Minibinder variants against a Streptomyces DUF4429 domain-containing protein

Target, a Streptomyces DUF4429 domain-containing protein or one domain of it: MDIQVKGVLGTISYDGEWVTITKAPVGPKPAPVRIRAADITGTRFKAGSLLMHGYVQFVLPGSLAAGEKSGLTHGGRPPYEDPHSLSIPRKSNDAAEKLIAAVEQARS

Starting design, a 78-residue minibinder: SLEKLVRIGAKALLIQIVEEKAKYKRAQTNIIMIEEMEEVLGRELSEKEKKKIVKLFAKAFEEIKKEHPEEFGHINLN

Structure prediction before any mutation:
Amino acid sequence: MDIQVKGVLGTISYDGEWVTITKAPVGPKPAPVRIRAADITGTRFKAGSLLMHGYVQFVLPGSLAAGEKSGLTHGGRPPYEDPHSLSIPRKSNDAAEKLIAAVEQARS
Amino acid sequence: SLEKLVRIGAKALLIQIVEEKAKYKRAQTNIIMIEEMEEVLGRELSEKEKKKIVKLFAKAFEEIKKEHPEEFGHINLN
């Protein structure tokens, strides 16, 4: 069963094996990013609040170079260019939590 | 008021742009602002209301950049 998270200018979905991150719904259509749940070594989540976005970030062993130095910008958010993260509005908090829980269960 | 809400939202978005090192285009920030106002107001907005929000956002964005040039003066939407 698919879990869908509507983020800020993008989506995250999970089909039970693969996380798919799609960004930039306006403008050029970048290729979706696909991450096998079994390859995820960690997740970071910040709940969105009214007028302030949260985020979801997936951590991978092979991509730790950018995230390893901080994984986060000076302000404590994933940088916009991080392909394994997406900002989320408050209304998507529950879906994001469900998606993260499903990914973590598949890993364990 | 709507103008006050849009100004609060514009400042929050400017902070987020700095934190993410984002290079959003104007069309993207207009979409973000409209969606944020729909969430705050608890309803969909008419096309007339969306156009008003876009104008209020542009005004607030420039005003905030002038008030805090060291923090936000480098941010350009286009």

The site consisted mostly of target loops. It offered nonpolar surface at Val8, Leu9, Leu50, Leu51 and Tyr80, hydrogen bonding at His53, and positive charges at Lys6, Arg77 and Arg90. The binder covered it with its first two helices and the loop between them. All structures and binding outcomes here were computed, and none came from measurement.

The first variant, carrying Glu20Arg and Ala22Gly, was predicted to bind far worse than the start. In the binder's first helix, Glu20 had formed a salt bridge with target Arg77 and hydrogen bonds with Ser87 and the Tyr80 backbone, while loop residue Ala22 had rested against target Tyr80. The variant could not be placed reliably. Repulsion between the arginines or a more flexible loop may have been responsible.

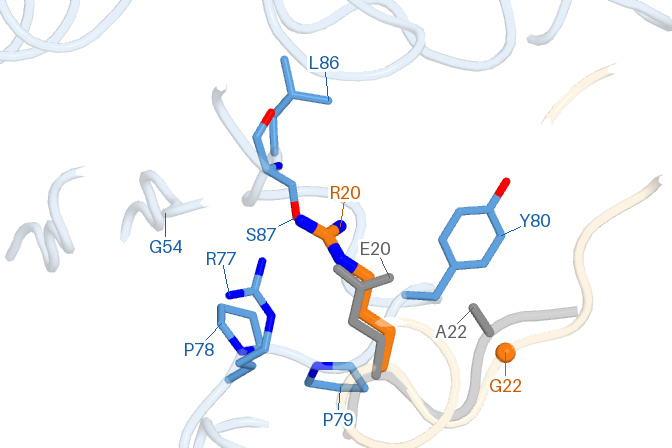
Glu20Arg and Ala22Gly laid onto the earlier pose, with old side chains gray, new ones orange and target residues, including Arg77, Tyr80 and Ser87, blue. These views use one predicted model apiece and draw its polar contacts as dashes; the description keeps to bonds found in a majority of the models.

Lys23Leu in the binder's loop and Glu35Asn in its second helix were together predicted to weaken binding. Lys23 had only grazed target Tyr80, whereas Glu35 had formed a salt bridge with target Lys6. Neither replacement held a steady contact, and the lost charge pair seemed the likelier cost.

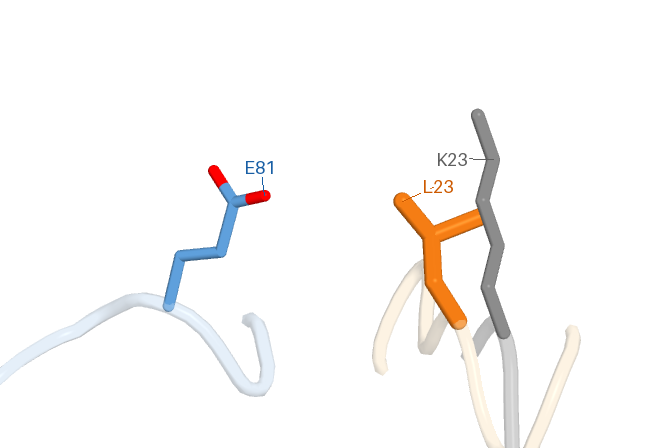
Lys23Leu shown with target Glu81.

Pairing Glu19Gln with Tyr24Gly was predicted to be highly deleterious. Binder Glu19 had lain against target Gly75 and Arg77, and binder Tyr24 against target Leu9 and Tyr80. No dependable binding mode emerged. Glycine removed a ring that spanned two nonpolar target residues and glutamine removed a charge beside an arginine, so either could have mattered.

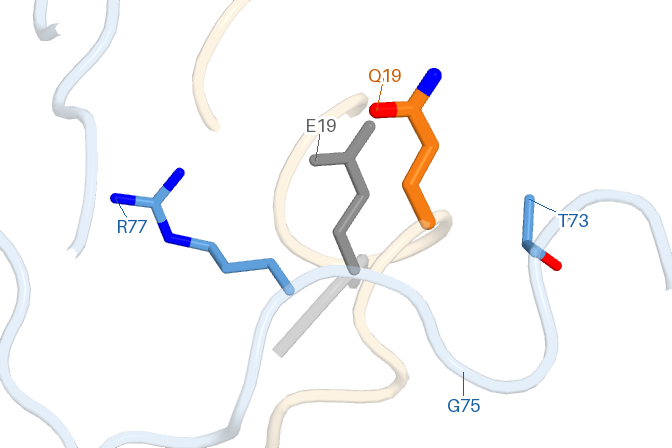
Glu19Gln shown with target Thr73, Gly75 and Arg77.

Two mutations in the second helix, Gln28Val and Glu39Arg, were predicted to diminish binding sharply. Gln28 had touched target Leu9, and Glu39 had formed a salt bridge with target Arg90. The new contacts were uncertain, but reversing the charge opposite Arg90 plausibly turned attraction into repulsion.

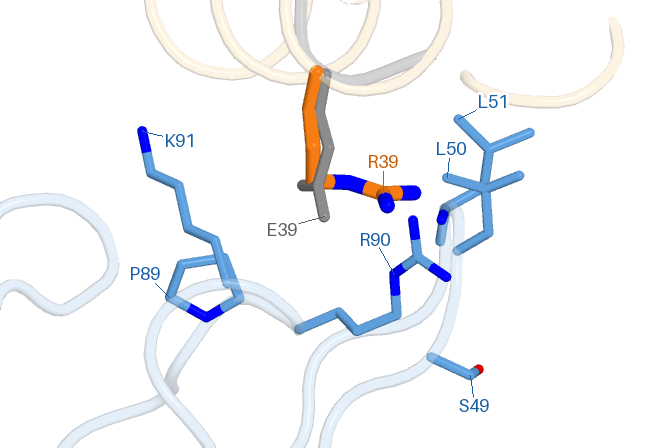
Glu39Arg laid onto the earlier pose, with target Leu50, Arg90 and Lys91.

The variant with Gln16Thr and Glu39Asp was predicted to bind much worse. Gln16, in the first helix, had hydrogen-bonded to target His53 and leaned on Arg77, and the shorter, branched threonine may have failed to reach them. Aspartate shortened the side chain facing target Arg90 but kept its charge. With no trustworthy model of the complex, the two effects could not be separated.

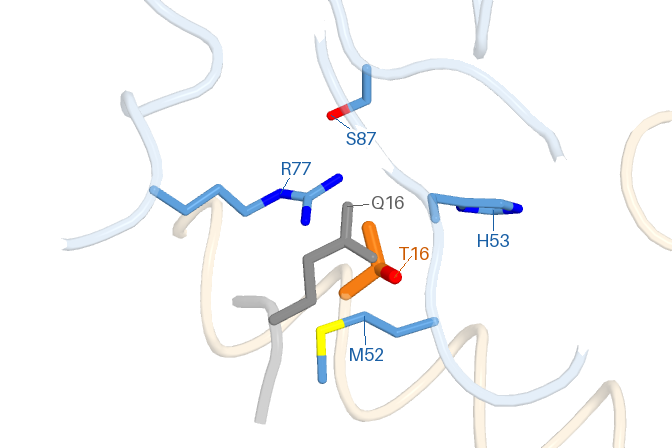
Gln16Thr shown with target Met52, His53, Arg77 and Ser87.

Tyr24Phe together with Glu39Trp was predicted to be severely damaging, and the binder's position became uncertain. Phenylalanine retained the ring that had met target Leu9 and Tyr80, losing only the hydroxyl. Tryptophan was the larger chemical change, putting a bulky neutral group in place of the acid paired with target Arg90, though neither mutation was tried alone.

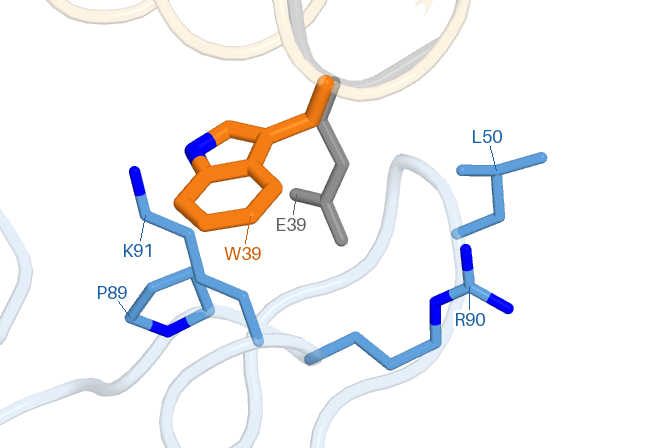
Glu39Trp laid onto the earlier pose, with target Leu50, Pro89, Arg90 and Lys91.

Gln16Trp and Ile31Phe were predicted to weaken binding greatly. Ile31, in the second helix, had only brushed target Leu9 and Val26, while Gln16 had a defined hydrogen bond to target His53. No convincing arrangement was found, perhaps because that bond was lost or the two large rings crowded the interface.

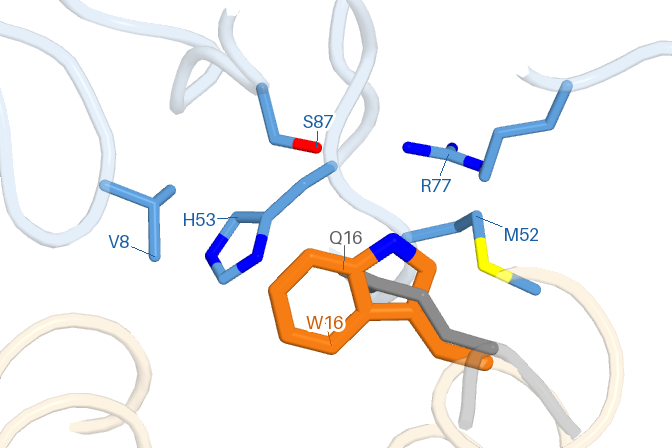
Gln16Trp shown with target Val8, Met52, His53 and Arg77.

With Glu19Ala and Gln28Tyr, the design was predicted to bind far worse and could not be positioned with confidence. Alanine removed most of the side chain beside target Gly75 and Arg77, and tyrosine may have been too large for the space next to target Leu9.

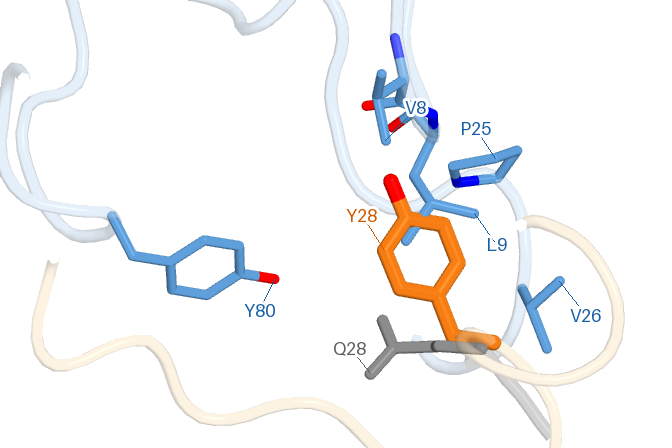
Gln28Tyr laid onto the earlier pose, with target Leu9, Pro25, Val26 and Tyr80.

Combining Gln16Tyr with Glu19Ala was predicted to be strongly deleterious. Both original residues had contacted target Arg77 from successive turns of the first helix. The variant's geometry was unresolved, but it may have lost that packing along with the glutamine's hydrogen bond to target His53.

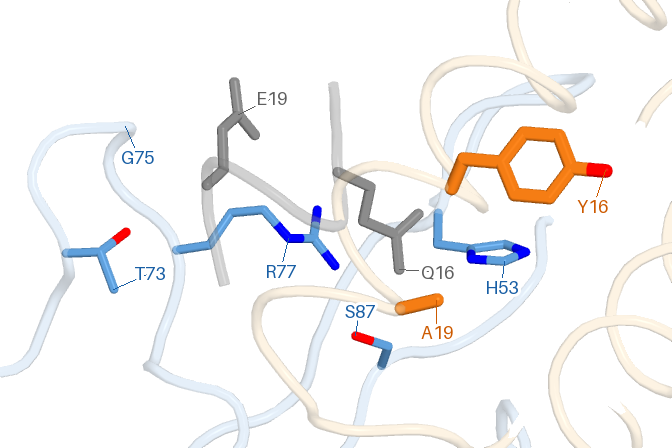
Glu19Ala and Gln16Tyr laid onto the earlier pose, with target His53, Gly75 and Arg77.

Glu35Tyr with Glu39Asn was predicted to diminish binding greatly. These mutations removed the acids paired with target Lys6 and Arg90, and no reliable complex resulted. Losing both salt bridges probably left the second helix poorly anchored. The starting sequence remained the best design so far.

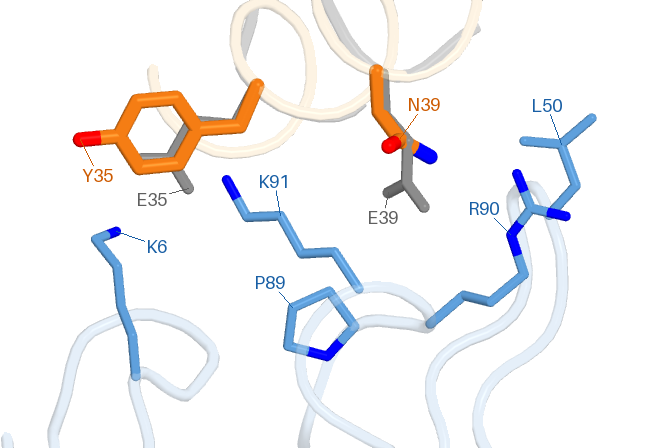
Glu39Asn and Glu35Tyr laid onto the earlier pose, with target Lys6, Arg90 and Lys91.

Ile8Leu in the first helix and Lys23Pro in the loop were predicted to strengthen binding greatly. Leucine sat against target Leu51 as isoleucine had, while proline packed against target Tyr80, which lysine had scarcely reached. Binder Glu20 shifted its packing from target Tyr80 to Pro79, and binder Val40 lost contact with target Leu51. Proline stacks well on aromatic rings and may also have stiffened the loop, although its contribution was not isolated. Both mutations were carried forward.

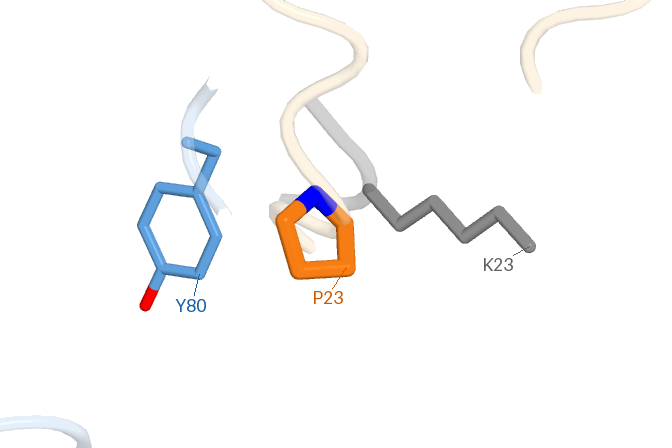
Lys23Pro shown with target Tyr80.

On that background, Leu8His and Glu20Met were predicted to boost binding. Histidine made only glancing contact with target Leu51. Methionine gave up the salt bridge to target Arg77 but packed against Arg77 and Tyr80, keeping the backbone hydrogen bond to Tyr80. Its flexible, nonpolar chain may have suited the flat faces of those residues. Binder Gln16 left target Arg77, gaining contact with Met52 and hydrogen bonds to the backbone of Leu51 and His53, while binder Glu19 lost its contacts with target Thr73 and Gly75. This variant became the best design so far.

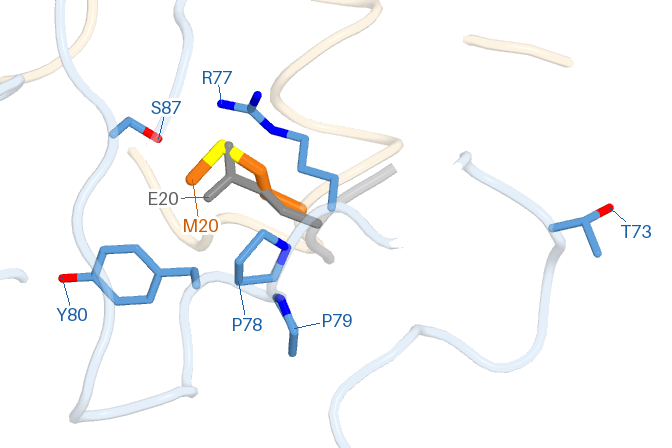
Glu20Met shown with target Arg77, Pro79, Tyr80 and Ser87.

Glu3Lys with His8Leu was predicted to be neutral, and neither was kept. Binder position 3 had no steady target contact in either form, and both residues at position 8 only skimmed target Leu51. Binder Val40 gained contact with target Leu50 as binder Glu39 lost it, and binder Glu36 lost a hydrogen bond to the target Leu51 backbone. Since restoring leucine appeared to change little, the preceding gain probably came from Glu20Met.

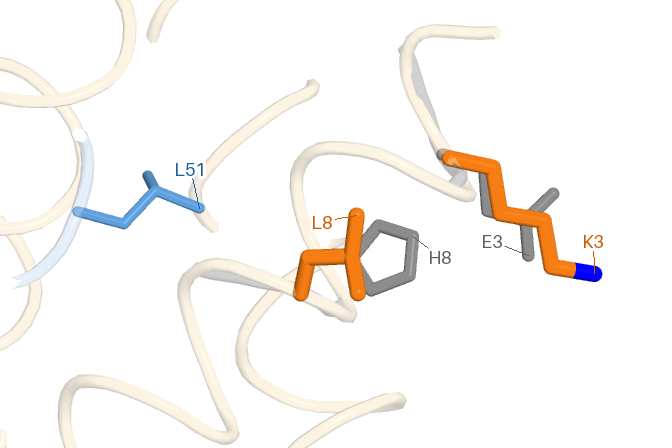
His8Leu and Glu3Lys shown with target Leu51.

Gln28Asp and Glu39Asp were together predicted to be beneficial. Asp28 stayed against target Leu9, added contact with Pro25 and hydrogen-bonded to the backbone of Val26, a typical role for a short carboxylate. Asp39 kept the salt bridge with target Arg90 and packed against it, giving up contacts with Leu50 and Lys91. Binder Ala27 and Val40 picked up target Val26 and Leu50, respectively, while binder Glu36 lost its bond to the target Leu51 backbone. Both mutations were retained. The result suggested that Gln16Thr had been the main liability in the earlier Glu39Asp variant, although the backgrounds differed.

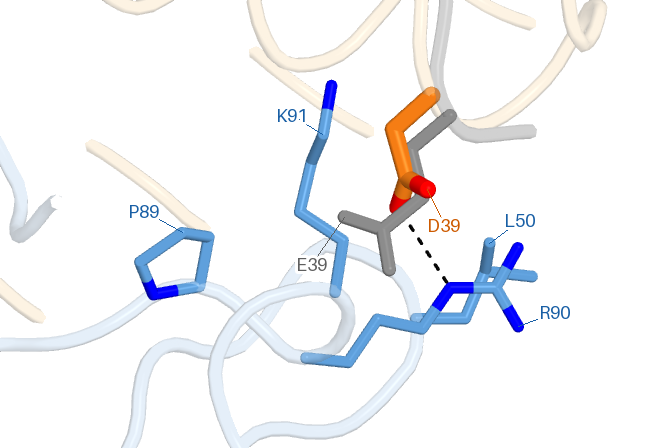
Glu39Asp shown with target Leu50, Pro89, Arg90 and Lys91.

Asp28Pro and Asp39Phe, at the same two positions, were predicted to be highly damaging relative to the best design so far. The binder had no well-defined placement. Neither new side chain could supply the hydrogen bond to target Val26 or the salt bridge to Arg90, and proline may also have distorted the second helix.

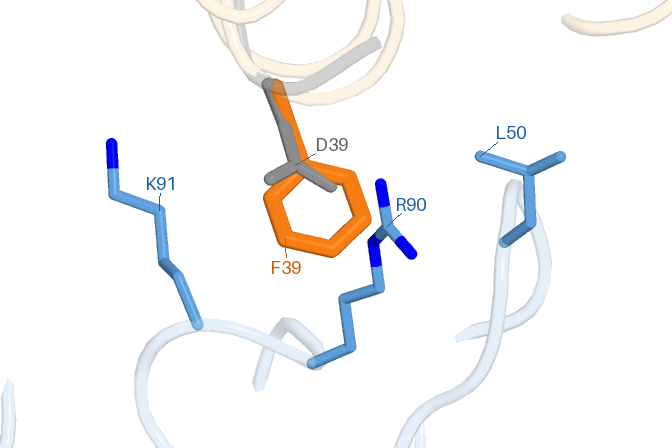
Asp39Phe laid onto the earlier pose, with target Leu50, Arg90 and Lys91.

Gly9Leu with Glu36Ile was predicted to be tolerated, leaving binding about the same. The new leucine in the first helix packed against target Leu51, which glycine had hardly touched. Isoleucine kept contact with target His53 but lost the hydrogen bond to it. Binder Glu19 regained a backbone hydrogen bond to target Thr73, and binder Asp28 lost contact with target Pro25. Gains and losses may have cancelled, and the pair was not kept.

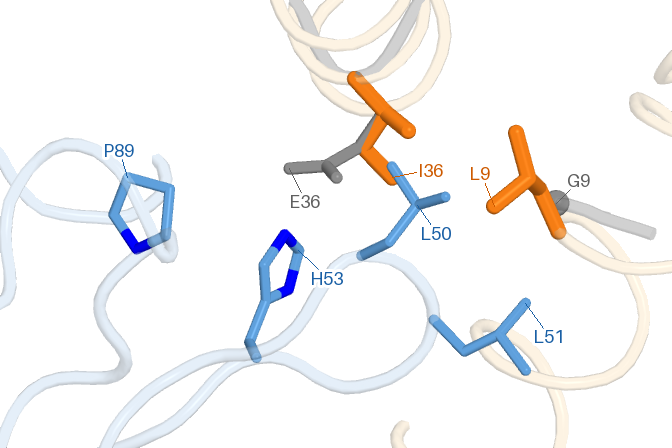
Glu36Ile and Gly9Leu shown with target Leu50, Leu51 and His53.

The best design overall carried Ile8His, Glu20Met, Lys23Pro, Gln28Asp and Glu39Asp. It was predicted to bind far better than the start, with a confidently modelled interface.

Final design: SLEKLVRHGAKALLIQIVEMKAPYKRADTNIIMIEEMEDVLGRELSEKEKKKIVKLFAKAFEEIKKEHPEEFGHINLN

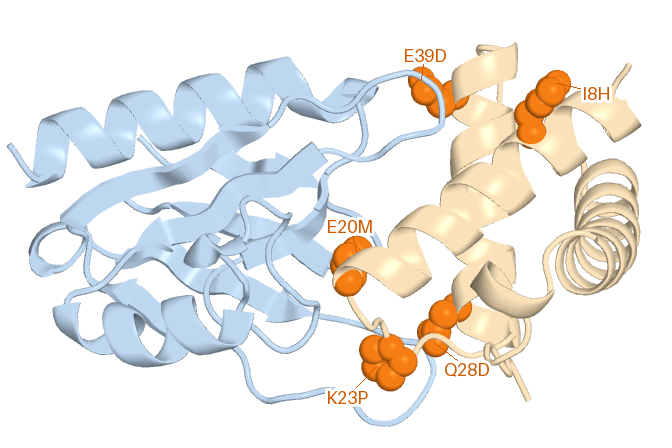
The whole final complex, with the target pale blue, the binder pale orange and side chains that differ from the start as orange spheres.

Taken together, the predictions favored nonpolar packing around target Tyr80, supplied by binder Met20, Ala22, Pro23 and Tyr24, and over target Leu9, supplied by binder Tyr24, Ile31 and Ile32. Binder Ala12 and Val40 added compact nonpolar contacts with target Leu51 and Leu50. The favored polar residues on the binder were glutamine at 16 for target His53 and the neighboring backbone, aspartate at 28 for the target Val26 backbone, and acids at 35 and 39 for target Lys6 and Arg90. Binder positions 3, 8, 9 and 36 appeared more permissive.

The predictions disfavored variants that removed the acid at binder position 19, 35 or 39, put arginine opposite a target arginine, replaced Gln16 with threonine or an aromatic residue, placed glycine at 22 or 24, or put valine, tyrosine or proline at 28. Because the mutations came in pairs, each preference for a single position remained an inference.